# Substitutions in a minibinder against a Schistosoma curassoni protein

The target is a gelsolin-like domain-containing protein from Schistosoma curassoni, possibly a single domain of it.

Target sequence: MFHLSVEESGLQEEAWCSVLNTHCPRLFVWRVEKFKIRPVNENDYGHFFNGDSYIVLNIYSKGRGLGYDVHSWVGSKSTPEEYTTAVYKTVELDAVLDNQAVQHREVEQYESCLFKSYFSCFR

Starting minibinder: NRRSRDDERYERRRRKFRELAESLGDQMRQMREQVDRGEEFSDEQQDLFERTAEALMELKQEQ

Predicted complex (target, then binder):
């Protein structure tokens, strides 16, 4: 099996292309599936299943540029595969963002106020 | 030289974090290929994956 740095791995992840092409405030949500991530439909934002793990990125205006808050969210019934993939992908995403992200760990029922503030209907 | 011991411990944790993250990434790519080929994971492979992830999360979370 060949080795990749976190940075090299991040360059291969298609999901991060959308992030790098975003130059304004925006919210992204991905769900973990079998060692991969998939975008969550915007109509489903704020709905987190307890058997899943998710990655949430909030891009916000910061001075003359952008700031990044990256969250992993872990459901109470999420498997080790699910939450481990989420953790790794948050590290990968931060590397793609030149380590500029503030990373947050969210756990079902113990989410931060910041995290909940992104969603008009959080459940 | 007021905090040089603390700086050394900090740098060792950073190197360890990077090593664990890269190991985890390599394992995930291998495991993803196994899923694509319809292959099962060995107990040793799963144990390493979980231990690597736990170690990474502990470094990310604490001190």
């Amino acid at each position: 099996m060949f080795h990749l740095s976190v940075e090299e791995s991040g360059l291969q992840e298609e999901a991060w292309c959308s992030v790098l092409n975003t130059h304004c405030p925006r919210l992204f949500v991905w769900r973990v599936e079998k060692f991969k991530i998939r975008p969550v439909n915007e109509n489903d934002y704020g709905h987190f299943f307890n058997g899943d793990s998710y990655i949430v990125l909030n891009i916000y205006s910061k001075g003359r540029g952008l700031g990044y808050d990256v969250h992993s969210w872990v459901g109470s019934k999420s498997t080790p595969e699910e939450y481990t993939t989420a953790v790794y992908k948050t590290v990968e995403l931060d590397a793609v963002l030149d380590n500029q992200a503030v990373q947050h760990r969210e756990v079902e029922q113990y989410e931060s106020c910041l995290f909940k503030s992104y969603f008009s209907c959080f459940r | 030289n007021r905090r040089s011991r603390d700086d050394e411990r900090y740098e060792r944790r950073r190197r360890k974090f990077r090593e664990l993250a890269e190991s985890l990434g390599d394992q995930m790519r291998q495991m993803r290929e196994q899923v694509d080929r319809g292959e099962e994971f060995s107990d040793e492979q799963q144990d390493l994956f979980e231990r690597t992830a736990e170690a990474l999360m502990e470094l990310k979370q604490e001190q």

All structures and binding effects here are model predictions, so experiments could show something different.

## Design 1: Asp26→Glu

What happens when this acidic side chain in binder helix 1 gains a carbon?

Result: The design ranks worse. Asp26 hydrogen-bonds to the target's His3 and the backbone of its Leu4, whereas Glu only grazes target Met1 and His3. The charge is unchanged, so the longer side chain probably overshoots its partners.

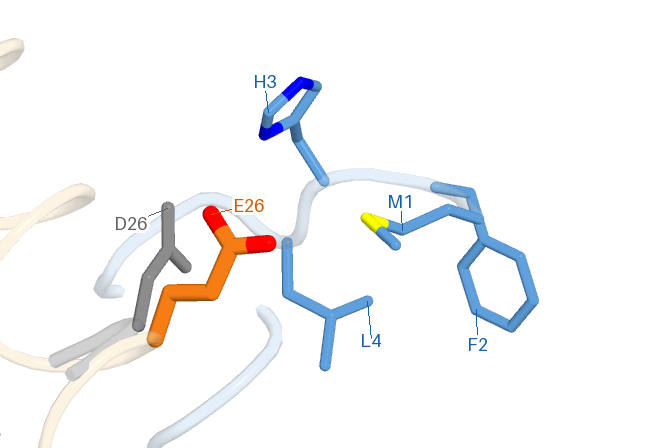
Asp26→Glu beside target Met1, Phe2, His3 and Leu4, with the old side chain gray, the new one orange and target residues blue. Only one of the repeated predictions is pictured each time, with dashes for its possible hydrogen bonds; the text counts only contacts that most of the models share.

## Design 2: Met28→Thr

Can threonine stand in for this helix 1 methionine?

Result: The substitution is predicted to destabilize the complex greatly. Met28 lies against target Thr85 and Tyr88; with Thr, the binder has no reliable placement. A short, polar, branched residue probably cannot fill the space that flexible methionine occupies.

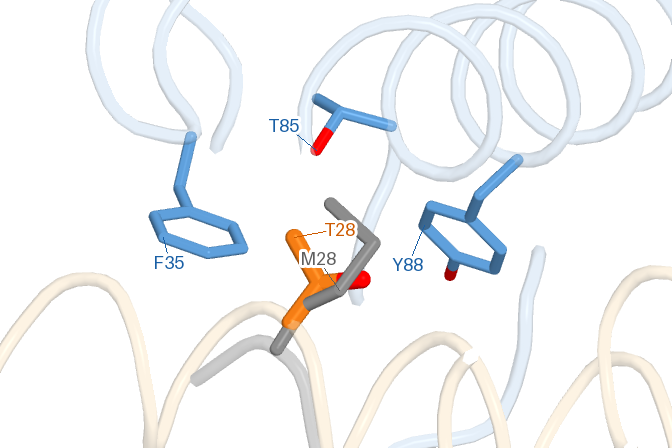
Met28→Thr with target Phe35, Thr85 and Tyr88.

## Design 3: Gln30→Glu

Does a negative charge matter at this point in helix 1?

Result: The ranking is essentially unchanged. Neither side chain keeps a lasting contact with the target, which likely explains the indifference. The starting sequence remains the working design.

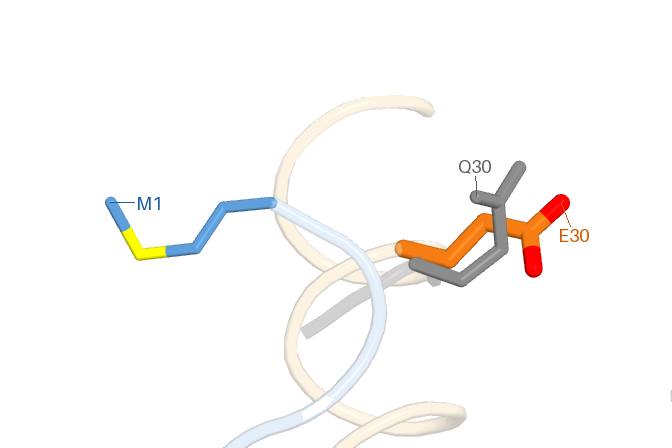
Gln30→Glu near target Met1.

## Design 4: Phe17→Tyr + Arg32→Glu

How does helix 1 respond to an added hydroxyl and a charge reversal?

Result: The pair is predicted to strengthen binding and enters the working design. Tyr17 keeps phenylalanine's contact with target Val91 and adds a hydrogen bond to target Gln103. Arg32 sits near the target's like-charged Lys89, whereas Glu32 forms a salt bridge with target Lys36 and still touches target Phe35. Either substitution, or both, could supply the gain.

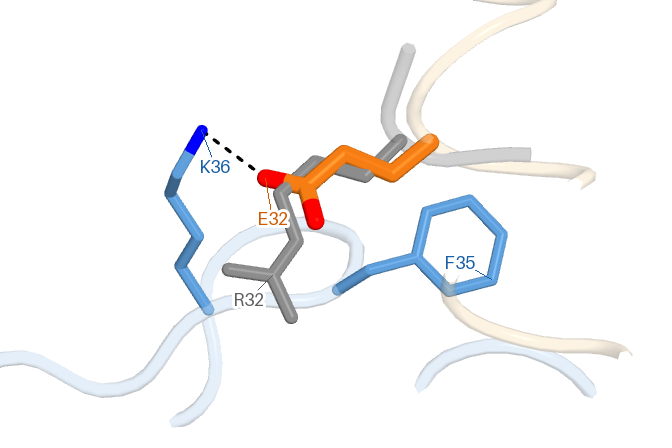
Arg32→Glu with target Phe35 and Lys36.

## Design 5: Gly25→Trp + Glu33→Leu + Phe41→Leu

What follows from placing hydrophobic substitutions in helix 1 and the binder's loop?

Result: This design ranks far worse. In the working design, Gly25 skims target Tyr88, Glu33 touches target Phe2, and Phe41 meets target Phe35. The variant yields no trustworthy arrangement of the complex. Crowding by tryptophan is plausible, though the combination cannot establish it.

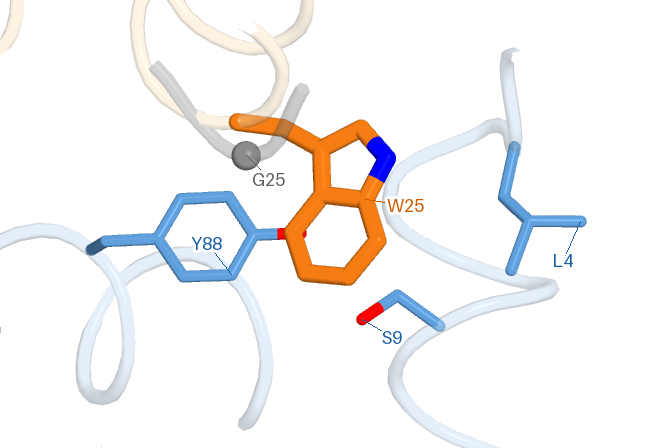
Gly25→Trp with target Leu4, Ser9 and Tyr88.

## Design 6: Gly25→Ile

How does isoleucine alone fare at position 25?

Result: Binding is predicted to weaken sharply. The model again cannot place the binder with confidence, this time after a single substitution. Glycine probably lets helix 1 approach target Tyr88 so closely that neither Ile nor Trp has room.

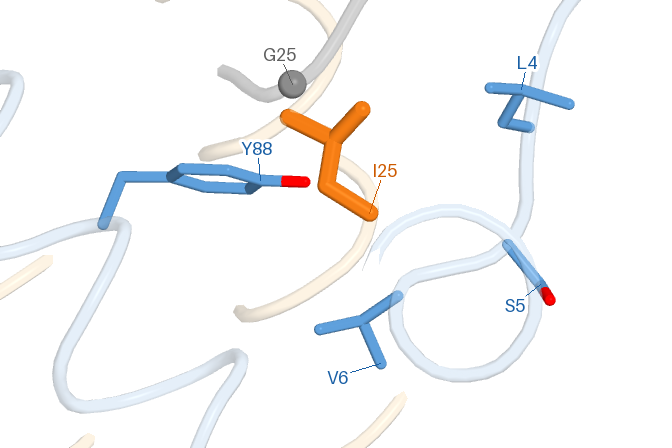
Gly25→Ile with target Leu4, Ser5, Val6 and Tyr88.

## Design 7: Glu22→Asn

What does a shorter, neutral side chain do here in helix 1?

Result: It outperforms the working design in silico and is carried forward. Glu22 touches target His3 and Ser5 but sits near the negative charge of target Glu7. Asn keeps the Ser5 contact and hydrogen-bonds to the backbone of target Val6, while binder Leu56 now reaches target Val91. Relief of charge repulsion is a likely contributor.

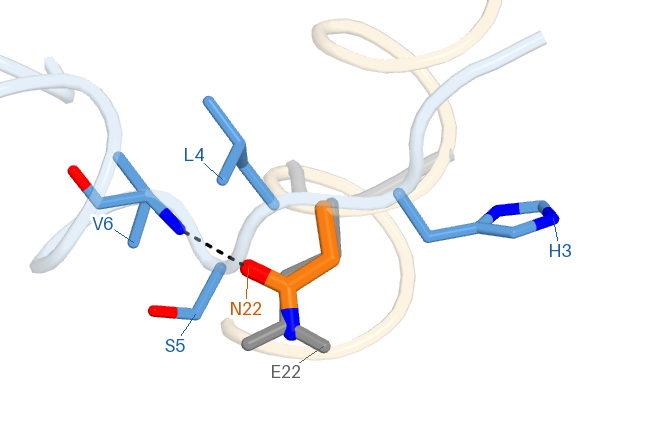
Glu22→Asn with target His3, Leu4, Ser5 and Val6.

## Design 8: Met28→Phe + Arg29→Tyr

Do neighboring aromatic rings suit helix 1?

Result: The design is predicted to bind much worse. Phe28 retains methionine's contacts with target Phe35, Thr85 and Tyr88. Tyr29, however, trades arginine's hydrogen bonds to the backbone of target Phe2 and Leu4 for bonds to target Lys89 and Glu92. The binder shifts, separating its Tyr17 from target Gln103 and its Asn22 from target Ser5. The new contacts apparently do not compensate, and either ring could be responsible.

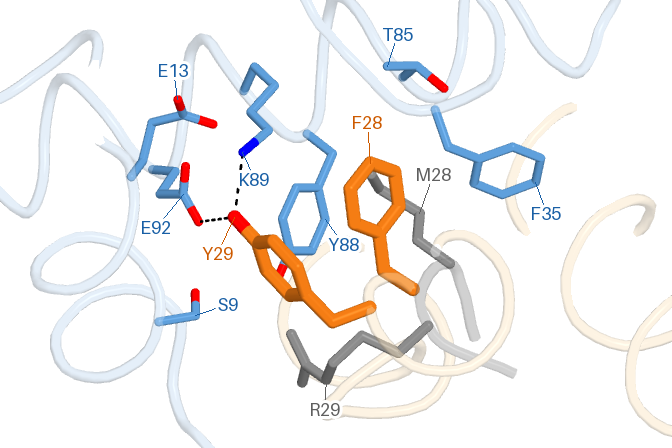
Met28→Phe + Arg29→Tyr with target residues including Phe35, Tyr88, Lys89 and Glu92.

## Design 9: Leu24→Lys + Phe41→Leu + Glu50→Ser

What is the effect of substituting in both helices and the loop between them?

Result: The combination underperforms badly in silico. The original residues meet target Thr84 and Tyr88 (Leu24), Phe35 (Phe41) and Pro80 (Glu50), but the variant has no dependable bound position. Burying lysine's charge in place of leucine could be costly, although the other substitutions may contribute.

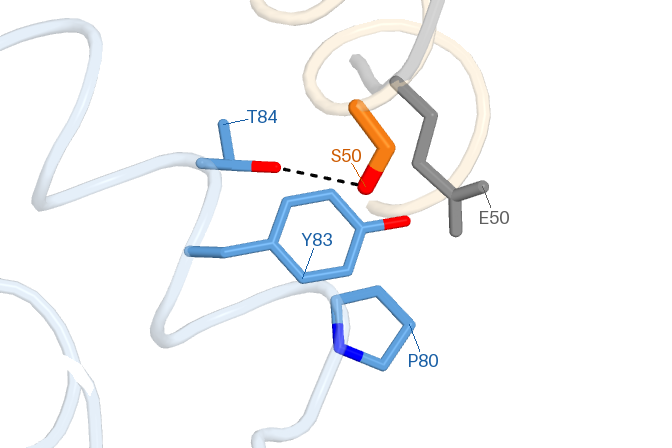
Glu50→Ser with target Pro80, Tyr83 and Thr84.

## Design 10: Tyr17→Asn

Can a small amide do the job of this tyrosine?

Result: The design ranks worse. Tyr17 touches target Val91 and hydrogen-bonds to target Gln103, while Asn holds no persistent contact. Binder Leu56 also loses Val91. The position seems to need the reach and nonpolar surface that Phe and Tyr share.

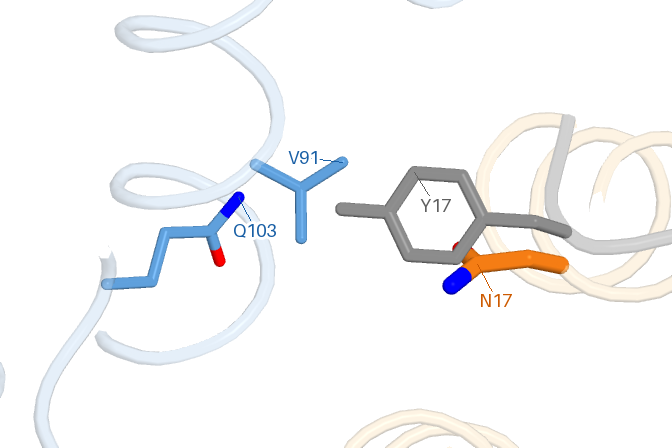
Tyr17→Asn with target Val91 and Gln103.

## Design 11: Leu24→Thr

How does a smaller, more polar residue behave at position 24?

Result: The complex is predicted to be strongly destabilized. Leu24 rests against target Thr84 and Tyr88, but Thr merely brushes Thr84. Binder Tyr17 loses its bond to target Gln103, and binder Leu56 leaves target Val91. A new salt bridge from binder Arg14 to target Asp94 does not rescue the design, suggesting that leucine's hydrophobic fit matters more.

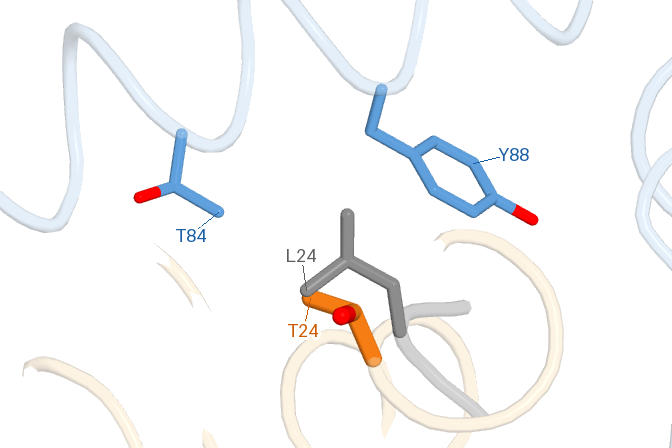
Leu24→Thr with target Thr84 and Tyr88.

## Design 12: Val35→Tyr

What does a large ring do toward the end of helix 1?

Result: Predicted binding strengthens, and Tyr35 joins the working design. Valine hardly reaches target Phe35, whereas tyrosine lies against both it and target Lys34, probably covering more surface. In helix 2, binder Glu50 gains a hydrogen bond to target Tyr83, and binder Ala53 meets target Val87.

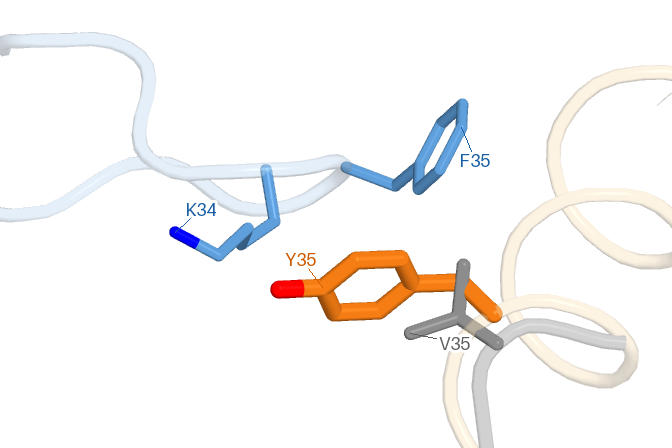
Val35→Tyr with target Lys34 and Phe35.

## Design 13: Arg13→Tyr + Glu33→Arg + Gln46→Leu

How do two substitutions in helix 1 and one in helix 2 act together?

Result: The design ranks better and becomes the working design. Direct contacts do not explain why: position 13 stays clear of the target, Arg33 only grazes target Met1, and Leu46 skims target Glu81 as Gln did. Elsewhere, binder Arg14 and Lys60 gain hydrogen bonds to target Asn99 and Gln103, respectively. The effect may be indirect and cannot be assigned to one substitution.

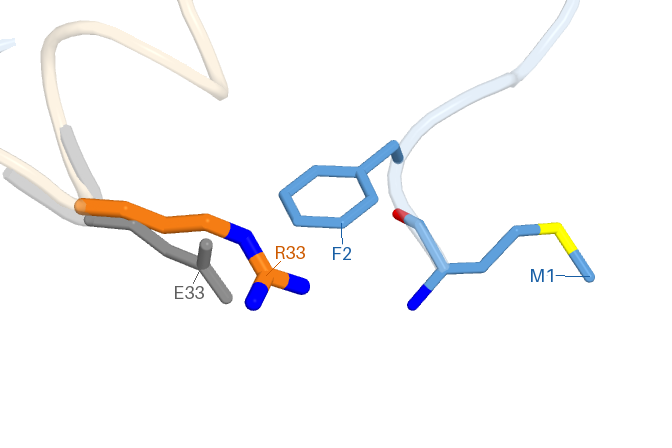
Glu33→Arg with target Met1 and Phe2.

## Design 14: Tyr35→His

Does the kind of ring at binder position 35 matter?

Result: The two designs perform about equally in silico, and Tyr35 stays. Histidine preserves the contacts with target Lys34 and Phe35. A flat ring with more reach than valine appears sufficient.

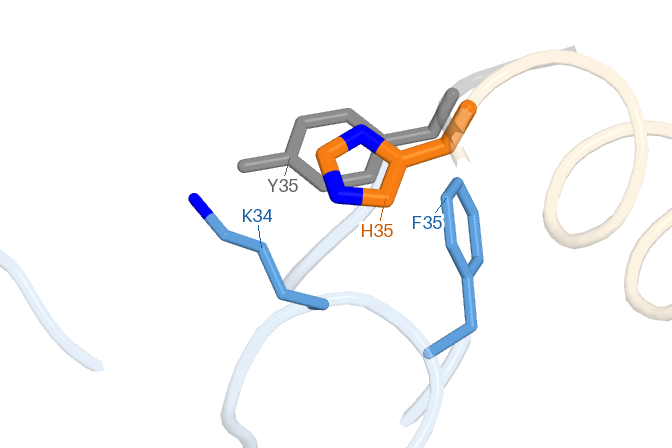
Tyr35→His with target Lys34 and Phe35.

## Design 15: Asn22→Ala + Phe41→Asp

What comes of trimming position 22 while putting a charge in the loop?

Result: Predicted binding is about the same, so the working design stands. Ala22 gives up the hydrogen bond to the backbone of target Val6, and Asp41 keeps only slight contact with target Phe35. Unless the effects offset each other, neither original interaction is essential. This suggests that Glu22→Asn helps mainly by removing a charge.

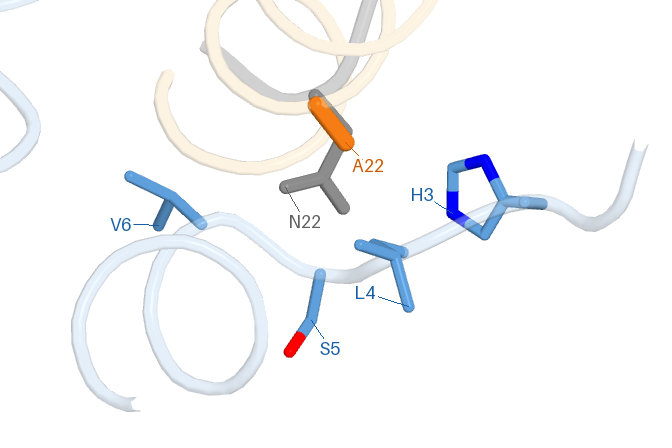
Asn22→Ala with target His3, Leu4, Ser5 and Val6.

## Design 16: Gln30→Val + Ala53→Lys

How does the binder take valine in helix 1 and lysine in helix 2?

Result: It is predicted to bind worse. Position 30 still stays off the target. Ala53 sits against target Val87, but Lys meets target Tyr83 instead and the binder moves, losing the bond between its Tyr17 and target Gln103. Lysine's bulk is the likelier cause, though valine could also disfavor the helix.

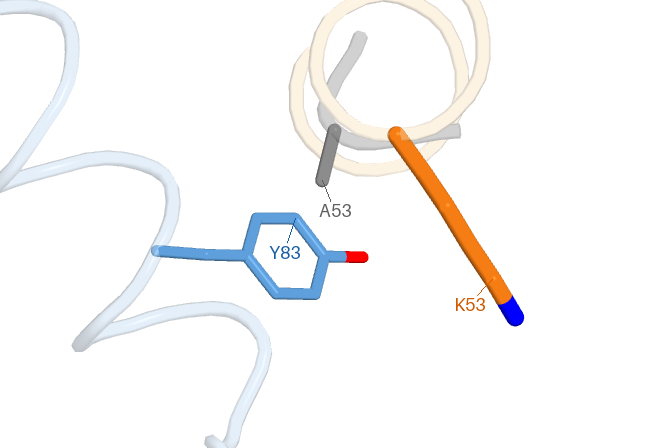
Ala53→Lys with target Tyr83, the old binder overlaid on the new pose.

## Design 17: Leu24→Phe + Arg29→Met

What happens with a larger hydrophobic residue at 24 and an uncharged one at 29?

Result: The pair ranks far worse. Phe24 keeps leucine's contact with target Tyr88 and also touches Thr84. Met29 still meets target Leu4 but cannot make arginine's hydrogen bonds to that residue's backbone and to target Ser9. The binder shifts, its Glu50 and Ala53 leaving target Tyr83 and Val87. Crowding, lost hydrogen bonds or both may be at fault.

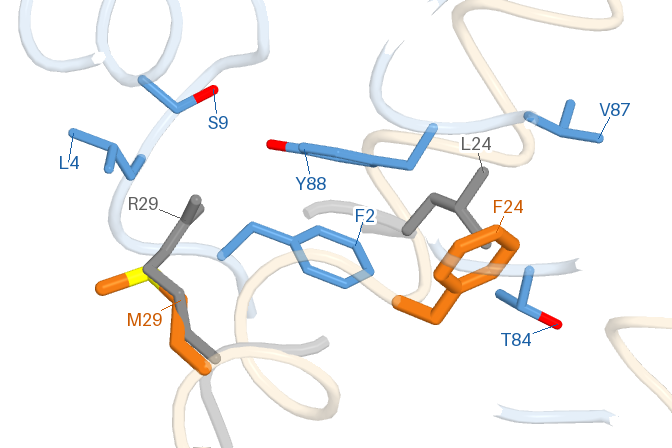
Leu24→Phe + Arg29→Met with target residues including Leu4, Ser9, Thr84 and Tyr88.

## The overall best design

Design 13 ranks far better than the start, and its interface is predicted with confidence. It carries Arg13→Tyr + Phe17→Tyr + Glu22→Asn + Arg32→Glu + Glu33→Arg + Val35→Tyr + Gln46→Leu.

Final sequence: NRRSRDDERYERYRRKYRELANSLGDQMRQMERQYDRGEEFSDEQLDLFERTAEALMELKQEQ

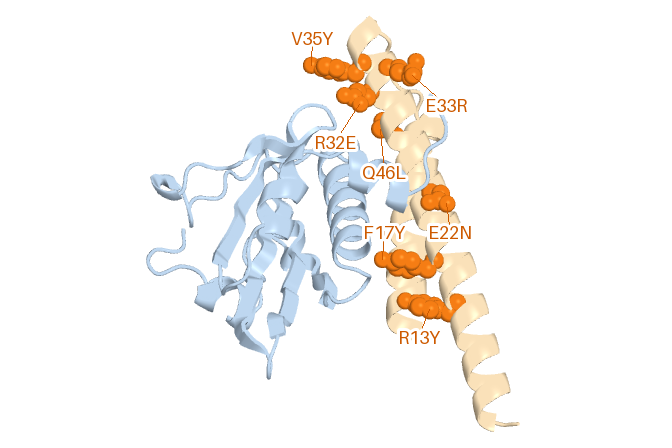
The final complex, with the target pale blue, the binder pale orange and side chains that differ from the start as orange spheres.

## What this target wants from a binder

The predictions favor a close hydrophobic fit against the target helix bearing Thr84, Thr85, Val87, Tyr88 and Val91. Binder Leu24, Gly25 and Met28 form the sensitive center: threonine at 24 or 28, or isoleucine at 25, is very costly, and larger rings there appear only in designs that rank far worse. Binder Phe49, Leu56 and Met57 extend this surface, and Ala53 is probably best kept small.

Around that center, the predictions favor an aromatic residue at binder position 17, where tyrosine reaches target Val91 and Gln103, and a ring such as Tyr or His at binder position 35, against target Lys34 and Phe35. The target's N-terminal stretch suits the short reach of binder Asp26 and probably the hydrogen bonds of binder Arg29, although the latter is never substituted alone.

Finally, the better-ranking designs avoid like charges across the interface. They place a neutral residue at binder position 22, near target Glu7, and an acidic one at binder position 32, beside target Lys36.